The starting design was a 91-residue minibinder that sat with two helices against S-adenosylmethionine decarboxylase proenzyme from the Parcubacteria group.

Target: MKKKDGKKIRGPKTVFGYHTVLDCYGCDHKAVDSMEICYKYLDDMTALLKMHKQTQPFVVYTDPVKYPDKAGISGWVPVVESGISIHTLTPTDFVSIDVYSCKKYRVEDVKEFTRKVFRPKEIEEKFFLRGEKYVHMSKDEAKKVMARKNRARSRG

Starting binder: VSEGEEKRDVDDMLEAAEAGMDPKNMIKMYARFVEKHKGSRTMSKDDLEKLSKALARYAQENEDKFTPEQAQEFLQLQQALIPILVRSKKN

Backbone model:
Amino acid sequence: MKKKDGKKIRGPKTVFGYHTVLDCYGCDHKAVDSMEICYKYLDDMTALLKMHKQTQPFVVYTDPVKYPDKAGISGWVPVVESGISIHTLTPTDFVSIDVYSCKKYRVEDVKEFTRKVFRPKEIEEKFFLRGEKYVHMSKDEAKKVMARKNRARSRG
Amino acid sequence: VSEGEEKRDVDDMLEAAEAGMDPKNMIKMYARFVEKHKGSRTMSKDDLEKLSKALARYAQENEDKFTPEQAQEFLQLQQALIPILVRSKKN
Repeated sequence: MKKKDGKKIRGPKTVFGYHTVLDCYGCDHKAVDSMEICYKYLDDMTALLKMHKQTQPFVVYTDPVKYPDKAGISGWVPVVESGISIHTLTPTDFVSIDVYSCKKYRVEDVKEFTRKVFRPKEIEEKFFLRGEKYVHMSKDEAKKVMARKNRARSRG
Repeated sequence: VSEGEEKRDVDDMLEAAEAGMDPKNMIKMYARFVEKHKGSRTMSKDDLEKLSKALARYAQENEDKFTPEQAQEFLQLQQALIPILVRSKKN
């Protein structure tokens, strides 16, 4: 009986998402400056974490002519489970990474892969639980809720 | 497509970007480049990386000359170029 209440007020499993932030210092310059490596980092990270891409990774380059102190690569990949983003700064060999997902993952897997790709001298890590009031809904419950909302919308 | 032709096509794109070709013609040339080379595994990764950055610089330097539709088209072409770079087997 009270176990049914656990689904409503379950502890850590009622959170919406798991957010790792890595700020990486003294990274390998060739990796920081490579469109290919940044793209593959995003692509391979989604595979490593068994997440489902919604698009190919998106990467863009900021040329130093207009923005000399912000030259580098920004990228992101939306996944069904949320998203992963990266920003590199070429002048300082700095990489800023966000891994946000409603699916649990091992933070150490993210860090180990990041070390392999960017070879940072130091990683500054932060971790957040997000959506701590969120109550997960099953697929069947979601279908019923959406059917009910569609009927209410069509009533004049 | 021969490796000599691949190199010439890259150099032509770099030259057009450097010369400040208008966005409409640059997009047309870029679209033709992507379509022609989309299956290539022999284009130099170094050339493709340089080209990607040169075209990003072109877009930034000519931002005020793009219509919103042209800016979106150009961005889509930039994203289409990256898989060619990733699939290349030649440095």

All structures and binding outcomes described here were computed, and none was measured in an experiment.

Binder helix 3 made mostly polar contacts, running from target Asp33 and Glu36, past Tyr61, to the loop carrying Asp63 and Lys66. Helix 4 lay against the target helix bearing Met35, Tyr39 and Lys40, and reached Phe58 and Val59 on a neighbouring strand. Each candidate was made from, and compared with, the best design so far, called the template.

## Candidate 1: A80I

Binder Ala80, on helix 4, only grazed target Gln56. With isoleucine there, predicted affinity was essentially unchanged, and the template stayed. Ile80 found no consistent partner, and binder Ile82 lost contact with target Val59. The extra hydrophobic bulk apparently had nothing to rest against.

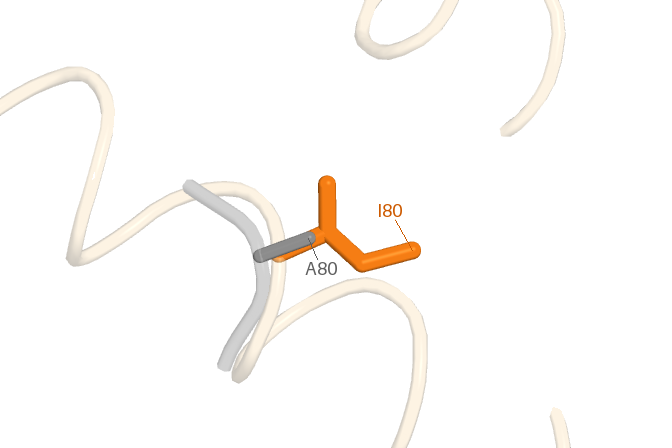
A80I is shown with the old side chain in gray and the new one in orange; target residues, blue in the close-ups, are too distant to appear here. Each close-up shows one of several predicted models, with close polar atoms joined by dashes; the text goes by what most predictions agree on, which may be fewer bonds.

## Candidate 2: R57Y

On helix 3, binder Arg57 formed a salt bridge with target Asp63 and leaned against Val65. Tyrosine produced a large predicted loss. The candidate could not be placed reliably on the target, so its contacts were unknown, although removing the positive partner of Asp63 was a plausible cause.

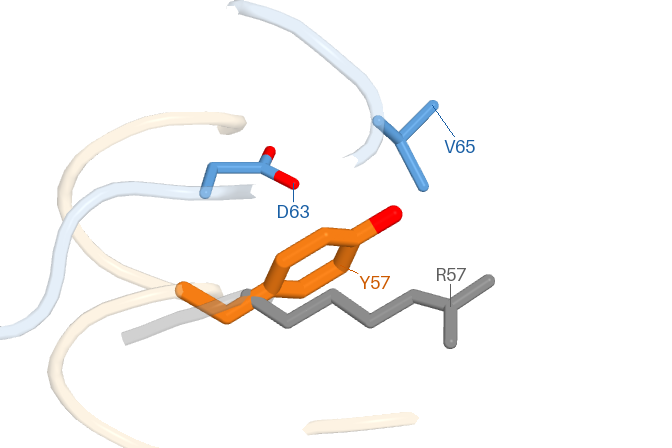
R57Y is shown with target Asp63 and Val65.

## Candidate 3: Q79R

Binder Gln79, on helix 4, touched target Phe58, hydrogen-bonded to the backbone of Val59 and made a backbone hydrogen bond to Gln56. Predicted affinity fell with arginine. Arg79 kept the Phe58 contact but neither bond, suggesting that the longer side chain could not reproduce the fit of glutamine's amide against the strand.

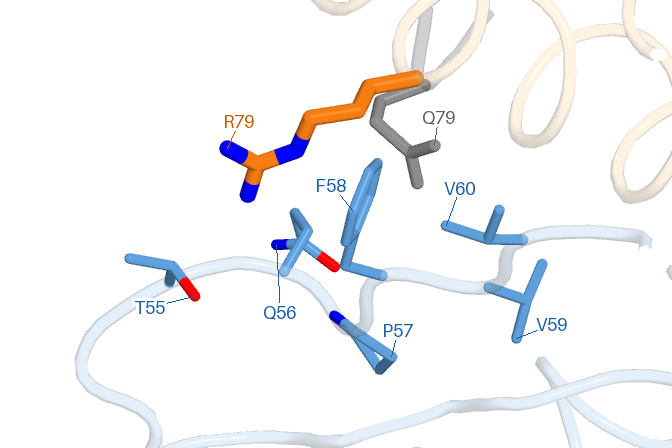
Q79R is shown with target Gln56, Phe58, Val59 and their neighbours.

## Candidate 4: P83R

Binder Pro83, on helix 4, made only glancing contact with target Tyr39 and Gln56. Arginine brought a large predicted gain, and this candidate became the template.

Arg83 rested against both residues. On helix 3, binder Glu49 gained hydrogen bonds to target Ser34 and the Glu36 backbone, while coming close to Glu36's negative charge. Binder Gln60 lost its bond to the target Tyr61 backbone, and binder Ile82 its contact with target Val59. Arginine's reach probably helped, and removing proline, which cannot donate a backbone hydrogen bond, may also have steadied the helix.

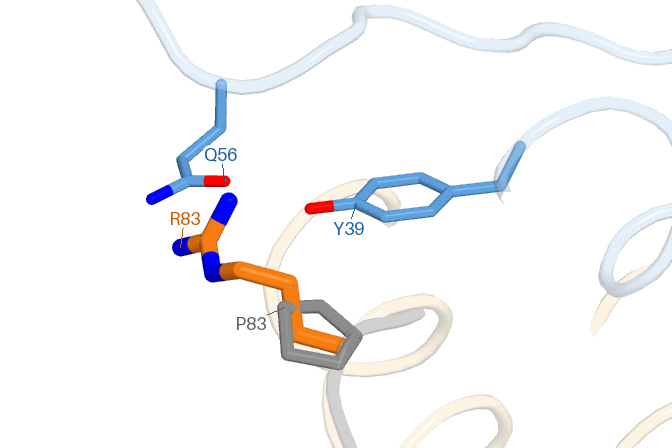
P83R is shown with target Tyr39 and Gln56.

## Candidate 5: K45Y

Binder Lys45, on helix 3, formed a salt bridge with target Glu36 and lay near the positive Lys40. Predicted affinity decreased sharply with tyrosine. Tyr45 still touched Glu36 and hydrogen-bonded to target Ser34, but binder Glu49 lost its bonds to Ser34 and the Met35 backbone. Losing the charge pair and disturbing this network likely outweighed new contacts from binder Ser52 to target Met35 and binder Ile82 to target Val59.

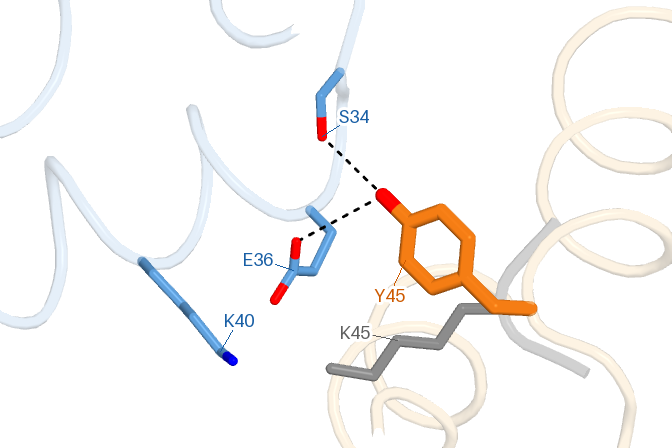
K45Y is shown with target Ser34, Glu36 and Lys40.

## Candidate 6: L75N

Binder Leu75, on helix 4, lay against target Phe58. Asparagine left predicted affinity about level and was not carried forward. Asn75 still touched the ring, and binder Ile82 regained target Val59, so the position did not seem to require a hydrophobic side chain.

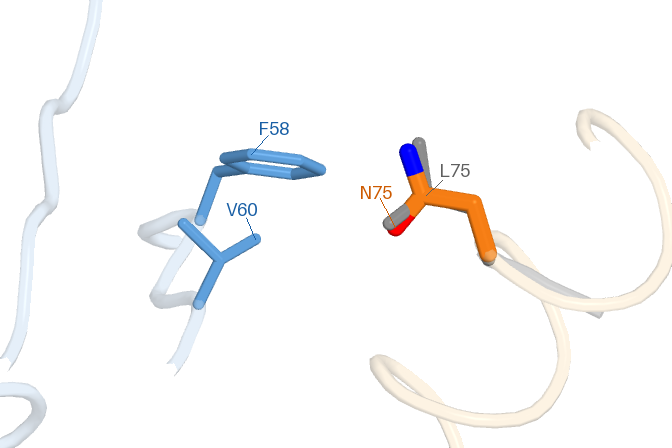
L75N is shown with target Phe58 and Val60.

## Candidate 7: I82V

In the template, binder Ile82 on helix 4 sat against target Met35 and Tyr39. Shortening it to valine gave neither a clear predicted gain nor a loss, and isoleucine stayed. Val82 kept Tyr39 and touched Val59 in place of Met35, perhaps an even trade of hydrophobic contacts.

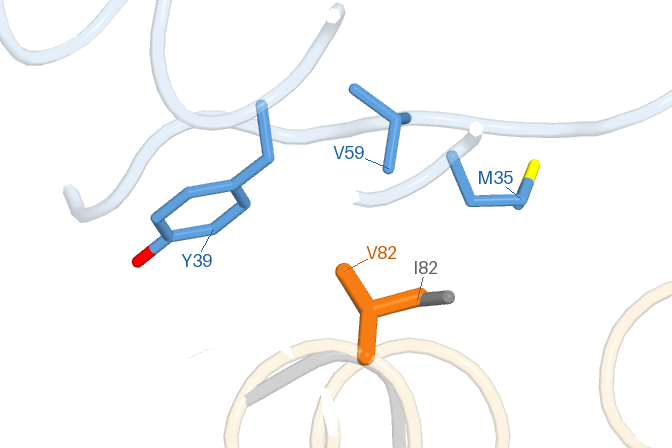
I82V is shown with target Met35, Tyr39 and Val59.

## Candidate 8: Q60R

Binder Gln60, on helix 3, touched target Asp63 and hydrogen-bonded to its backbone. The mutation to arginine caused a large predicted loss.

Arg60 formed a salt bridge with Asp63 and reached target Lys66 and Tyr67. However, the backbone bond disappeared, as did the salt bridge between binder Glu63 and target Lys66. The new charge pair apparently could not repay the interactions it displaced.

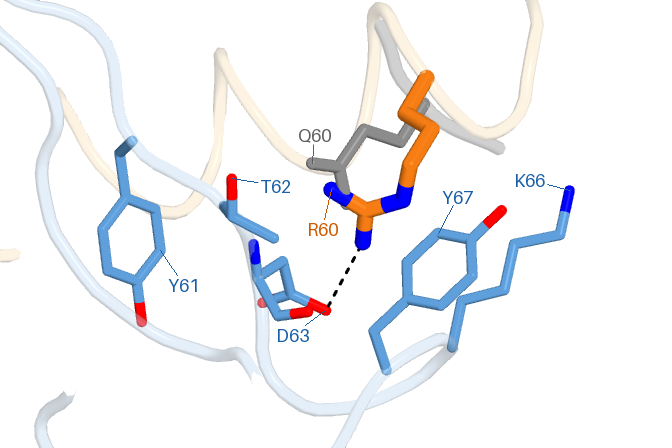
Q60R is shown with target residues including Asp63, Lys66 and Tyr67.

## Candidate 9: Q79E

In this template, binder Gln79 touched target Phe58 and bonded to the Val59 backbone. Predicted affinity fell steeply with glutamate. Glu79 touched only target Gln56, and binder Arg83 lost target Tyr39, with further shifts at binder Gln60 and Ile82. Glutamate has nearly glutamine's shape but cannot donate a hydrogen bond, which probably made it a poor partner for the strand backbone.

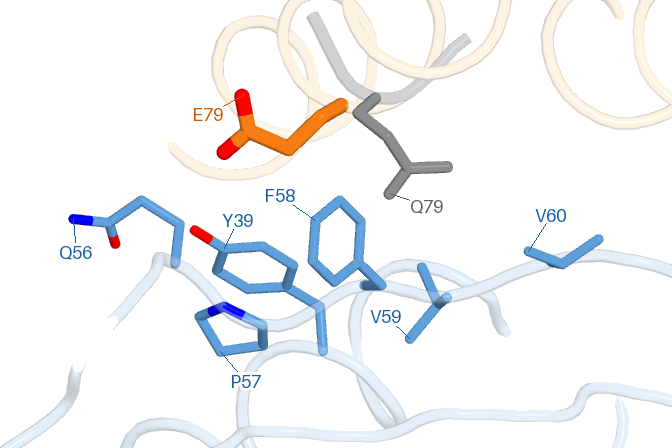
Q79E is shown with target Tyr39 and Gln56 through Val60.

## Candidate 10: E49L

Binder Glu49, on helix 3, hydrogen-bonded to target Ser34 and the backbones of Met35 and Glu36. Leucine led to a large predicted loss. Leu49 only brushed Met35, and binder Lys53 lost its packing and backbone bond with target Asp33. The first turn of a helix exposes backbone NH groups, and the carboxylate had likely capped those of the target helix, which leucine cannot do.

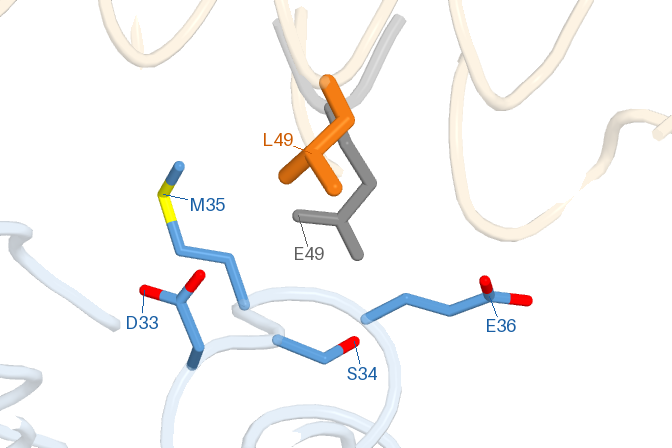
E49L is shown with target Asp33, Ser34, Met35 and Glu36.

## Candidate 11: L75Q

Binder Leu75, still against target Phe58, was changed to glutamine. Predicted affinity rose, and the template now carried L75Q/P83R.

Gln75 kept the Phe58 contact, and binder Ile82 regained target Val59. Asparagine had done the same without a predicted gain, so the contacts did not explain the difference. Glutamine's extra methylene may have allowed a better fit beside the ring.

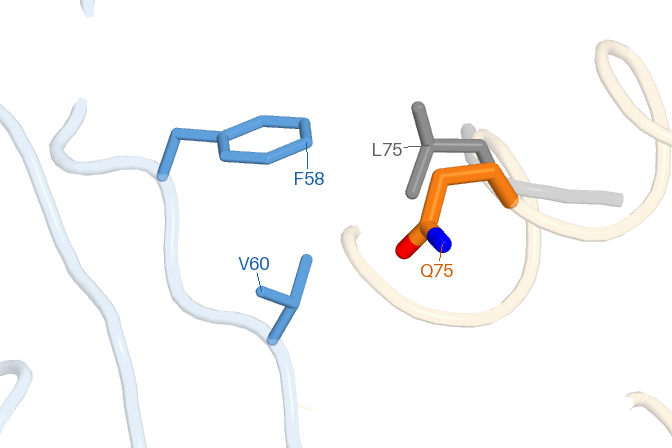
L75Q is shown with target Phe58 and Val60.

## Candidate 12: Q79L

In the new template, binder Gln79 retained its contact with target Phe58 and its bond to the Val59 backbone. With leucine, predicted affinity decreased greatly. Leu79 touched Phe58 but had no polar group to offer the backbone, suggesting that contact with the ring alone was insufficient.

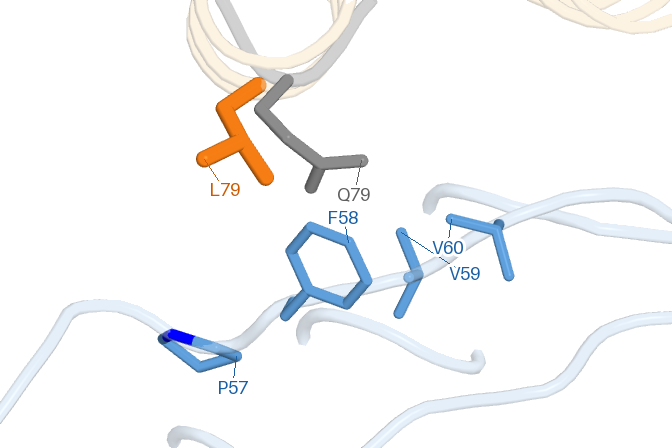
Q79L is shown with target Pro57, Phe58, Val59 and Val60.

## Candidate 13: Q79R

Arginine again replaced binder Gln79, the partner of target Phe58 and Val59, this time alongside L75Q/P83R. The result was a large predicted loss. Arg79 touched Phe58 and bonded to the backbone of target Gln56 instead of Val59. A hydrogen bond elsewhere on this segment seemed to be no substitute.

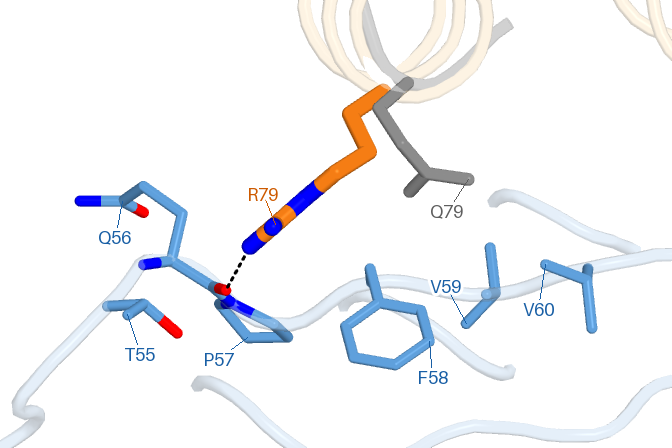
Q79R is shown with target Thr55 through Val60.

## Candidate 14: R57N

Binder Arg57, paired with target Asp63 and touching Val65, became asparagine. Predicted affinity fell sharply. Asn57 still touched Asp63, but without the salt bridge or the Val65 contact. Binder Gln60 gained a backbone hydrogen bond to target Lys66, while binder Glu61 now lay near Asp63. Arginine had probably both anchored the loop and offset the negative charges around it.

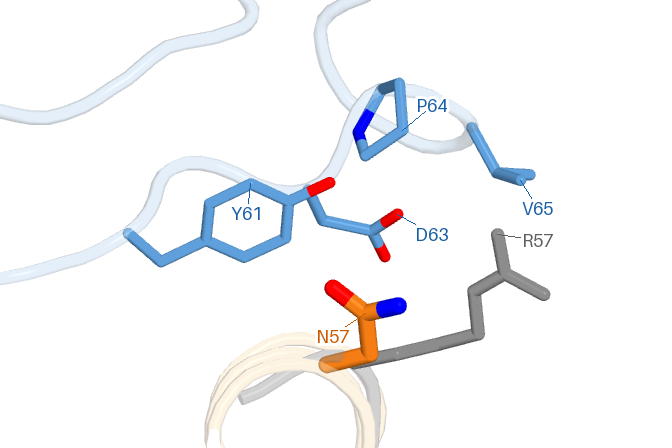
R57N is shown with target Tyr61, Asp63, Pro64 and Val65.

## Candidate 15: Q60F

Phenylalanine replaced binder Gln60, which had bonded to the backbone of target Asp63. Predicted affinity decreased. Phe60 rested against target Lys66 and no longer engaged Asp63. Both replacements at this position lacked the backbone bond, making its loss the likeliest shared cause.

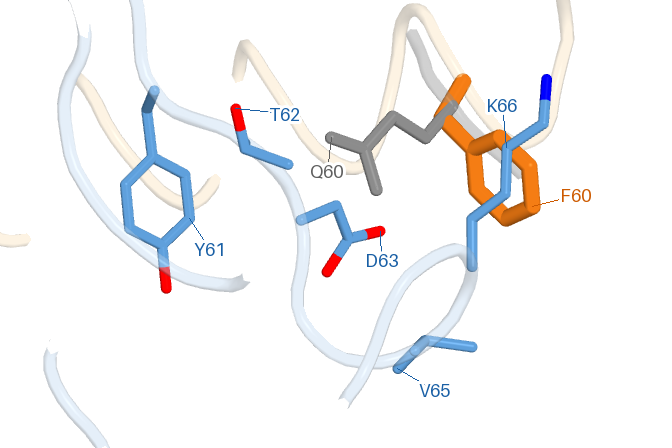
Q60F is shown with target residues including Tyr61, Asp63 and Lys66.

## Candidate 16: R83S

Binder Arg83 lay against target Tyr39 and Gln56. Serine gave a predicted loss, so arginine stayed. Ser83 made no lasting contact, and binder Val86 lost target Lys40. Since serine also avoids proline's backbone constraint, this suggested that arginine's side chain had itself contributed to the earlier predicted gain.

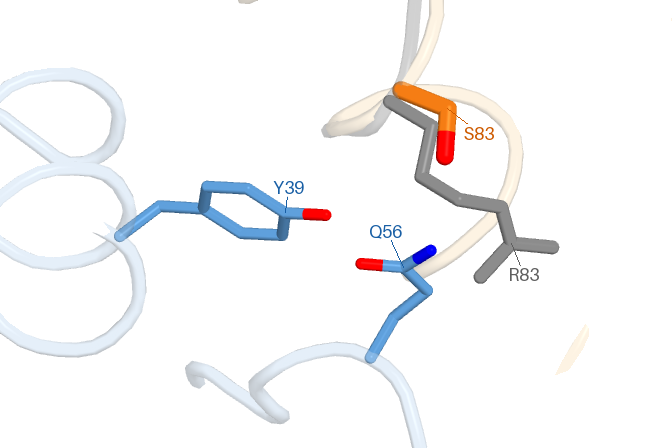
R83S is shown with target Tyr39 and Gln56.

## Candidate 17: Q79D

Binder Gln79, beside target Phe58 and bonded to the Val59 backbone, became aspartate. Predicted affinity fell. Asp79 touched Phe58 without making the bond, and binder Gln75 lost its contact with that ring. Being shorter and lacking a donor, aspartate probably could not engage the strand as glutamine had.

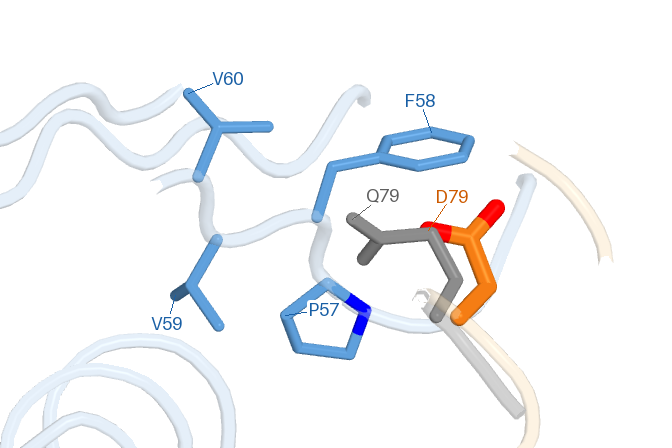
Q79D is shown with target Pro57 through Val60.

## The resulting design

The best design was L75Q/P83R, with a confidently modelled interface and a large predicted gain over the start.

Final binder: VSEGEEKRDVDDMLEAAEAGMDPKNMIKMYARFVEKHKGSRTMSKDDLEKLSKALARYAQENEDKFTPEQAQEFQQLQQALIRILVRSKKN

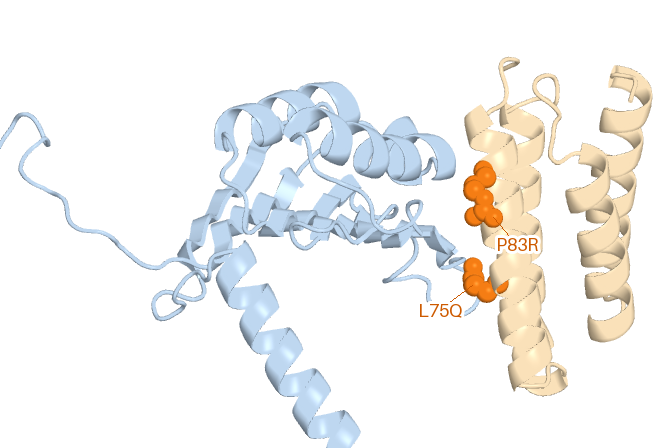
The whole final complex is shown with the target in pale blue, the binder in pale orange and the L75Q/P83R side chains as orange spheres.

## What the predictions favored

On binder helix 3, the predictions favored specific polar partners: positive Lys45 and Arg57 opposite target Glu36 and Asp63, a carboxylate at position 49 against the start of the target helix, and glutamine at 60 for the Asp63 backbone. Binder Lys53 and Glu63 added salt bridges to target Asp33 and Lys66, though neither was mutated.

On helix 4, they favored glutamine at 79 for the target Val59 backbone, a bond that arginine, glutamate, leucine and aspartate all failed to keep. They also favored a long arginine at 83, reaching target Tyr39 and Gln56, and glutamine at 75 beside target Phe58. Binder position 82 accepted isoleucine or valine, next to the untested Leu85 and Val86 that also covered the target helix.

The changes to avoid were those that removed an existing salt bridge or a hydrogen bond to the target backbone, even when they offered an aromatic ring, more hydrophobic surface or a new charge pair in exchange.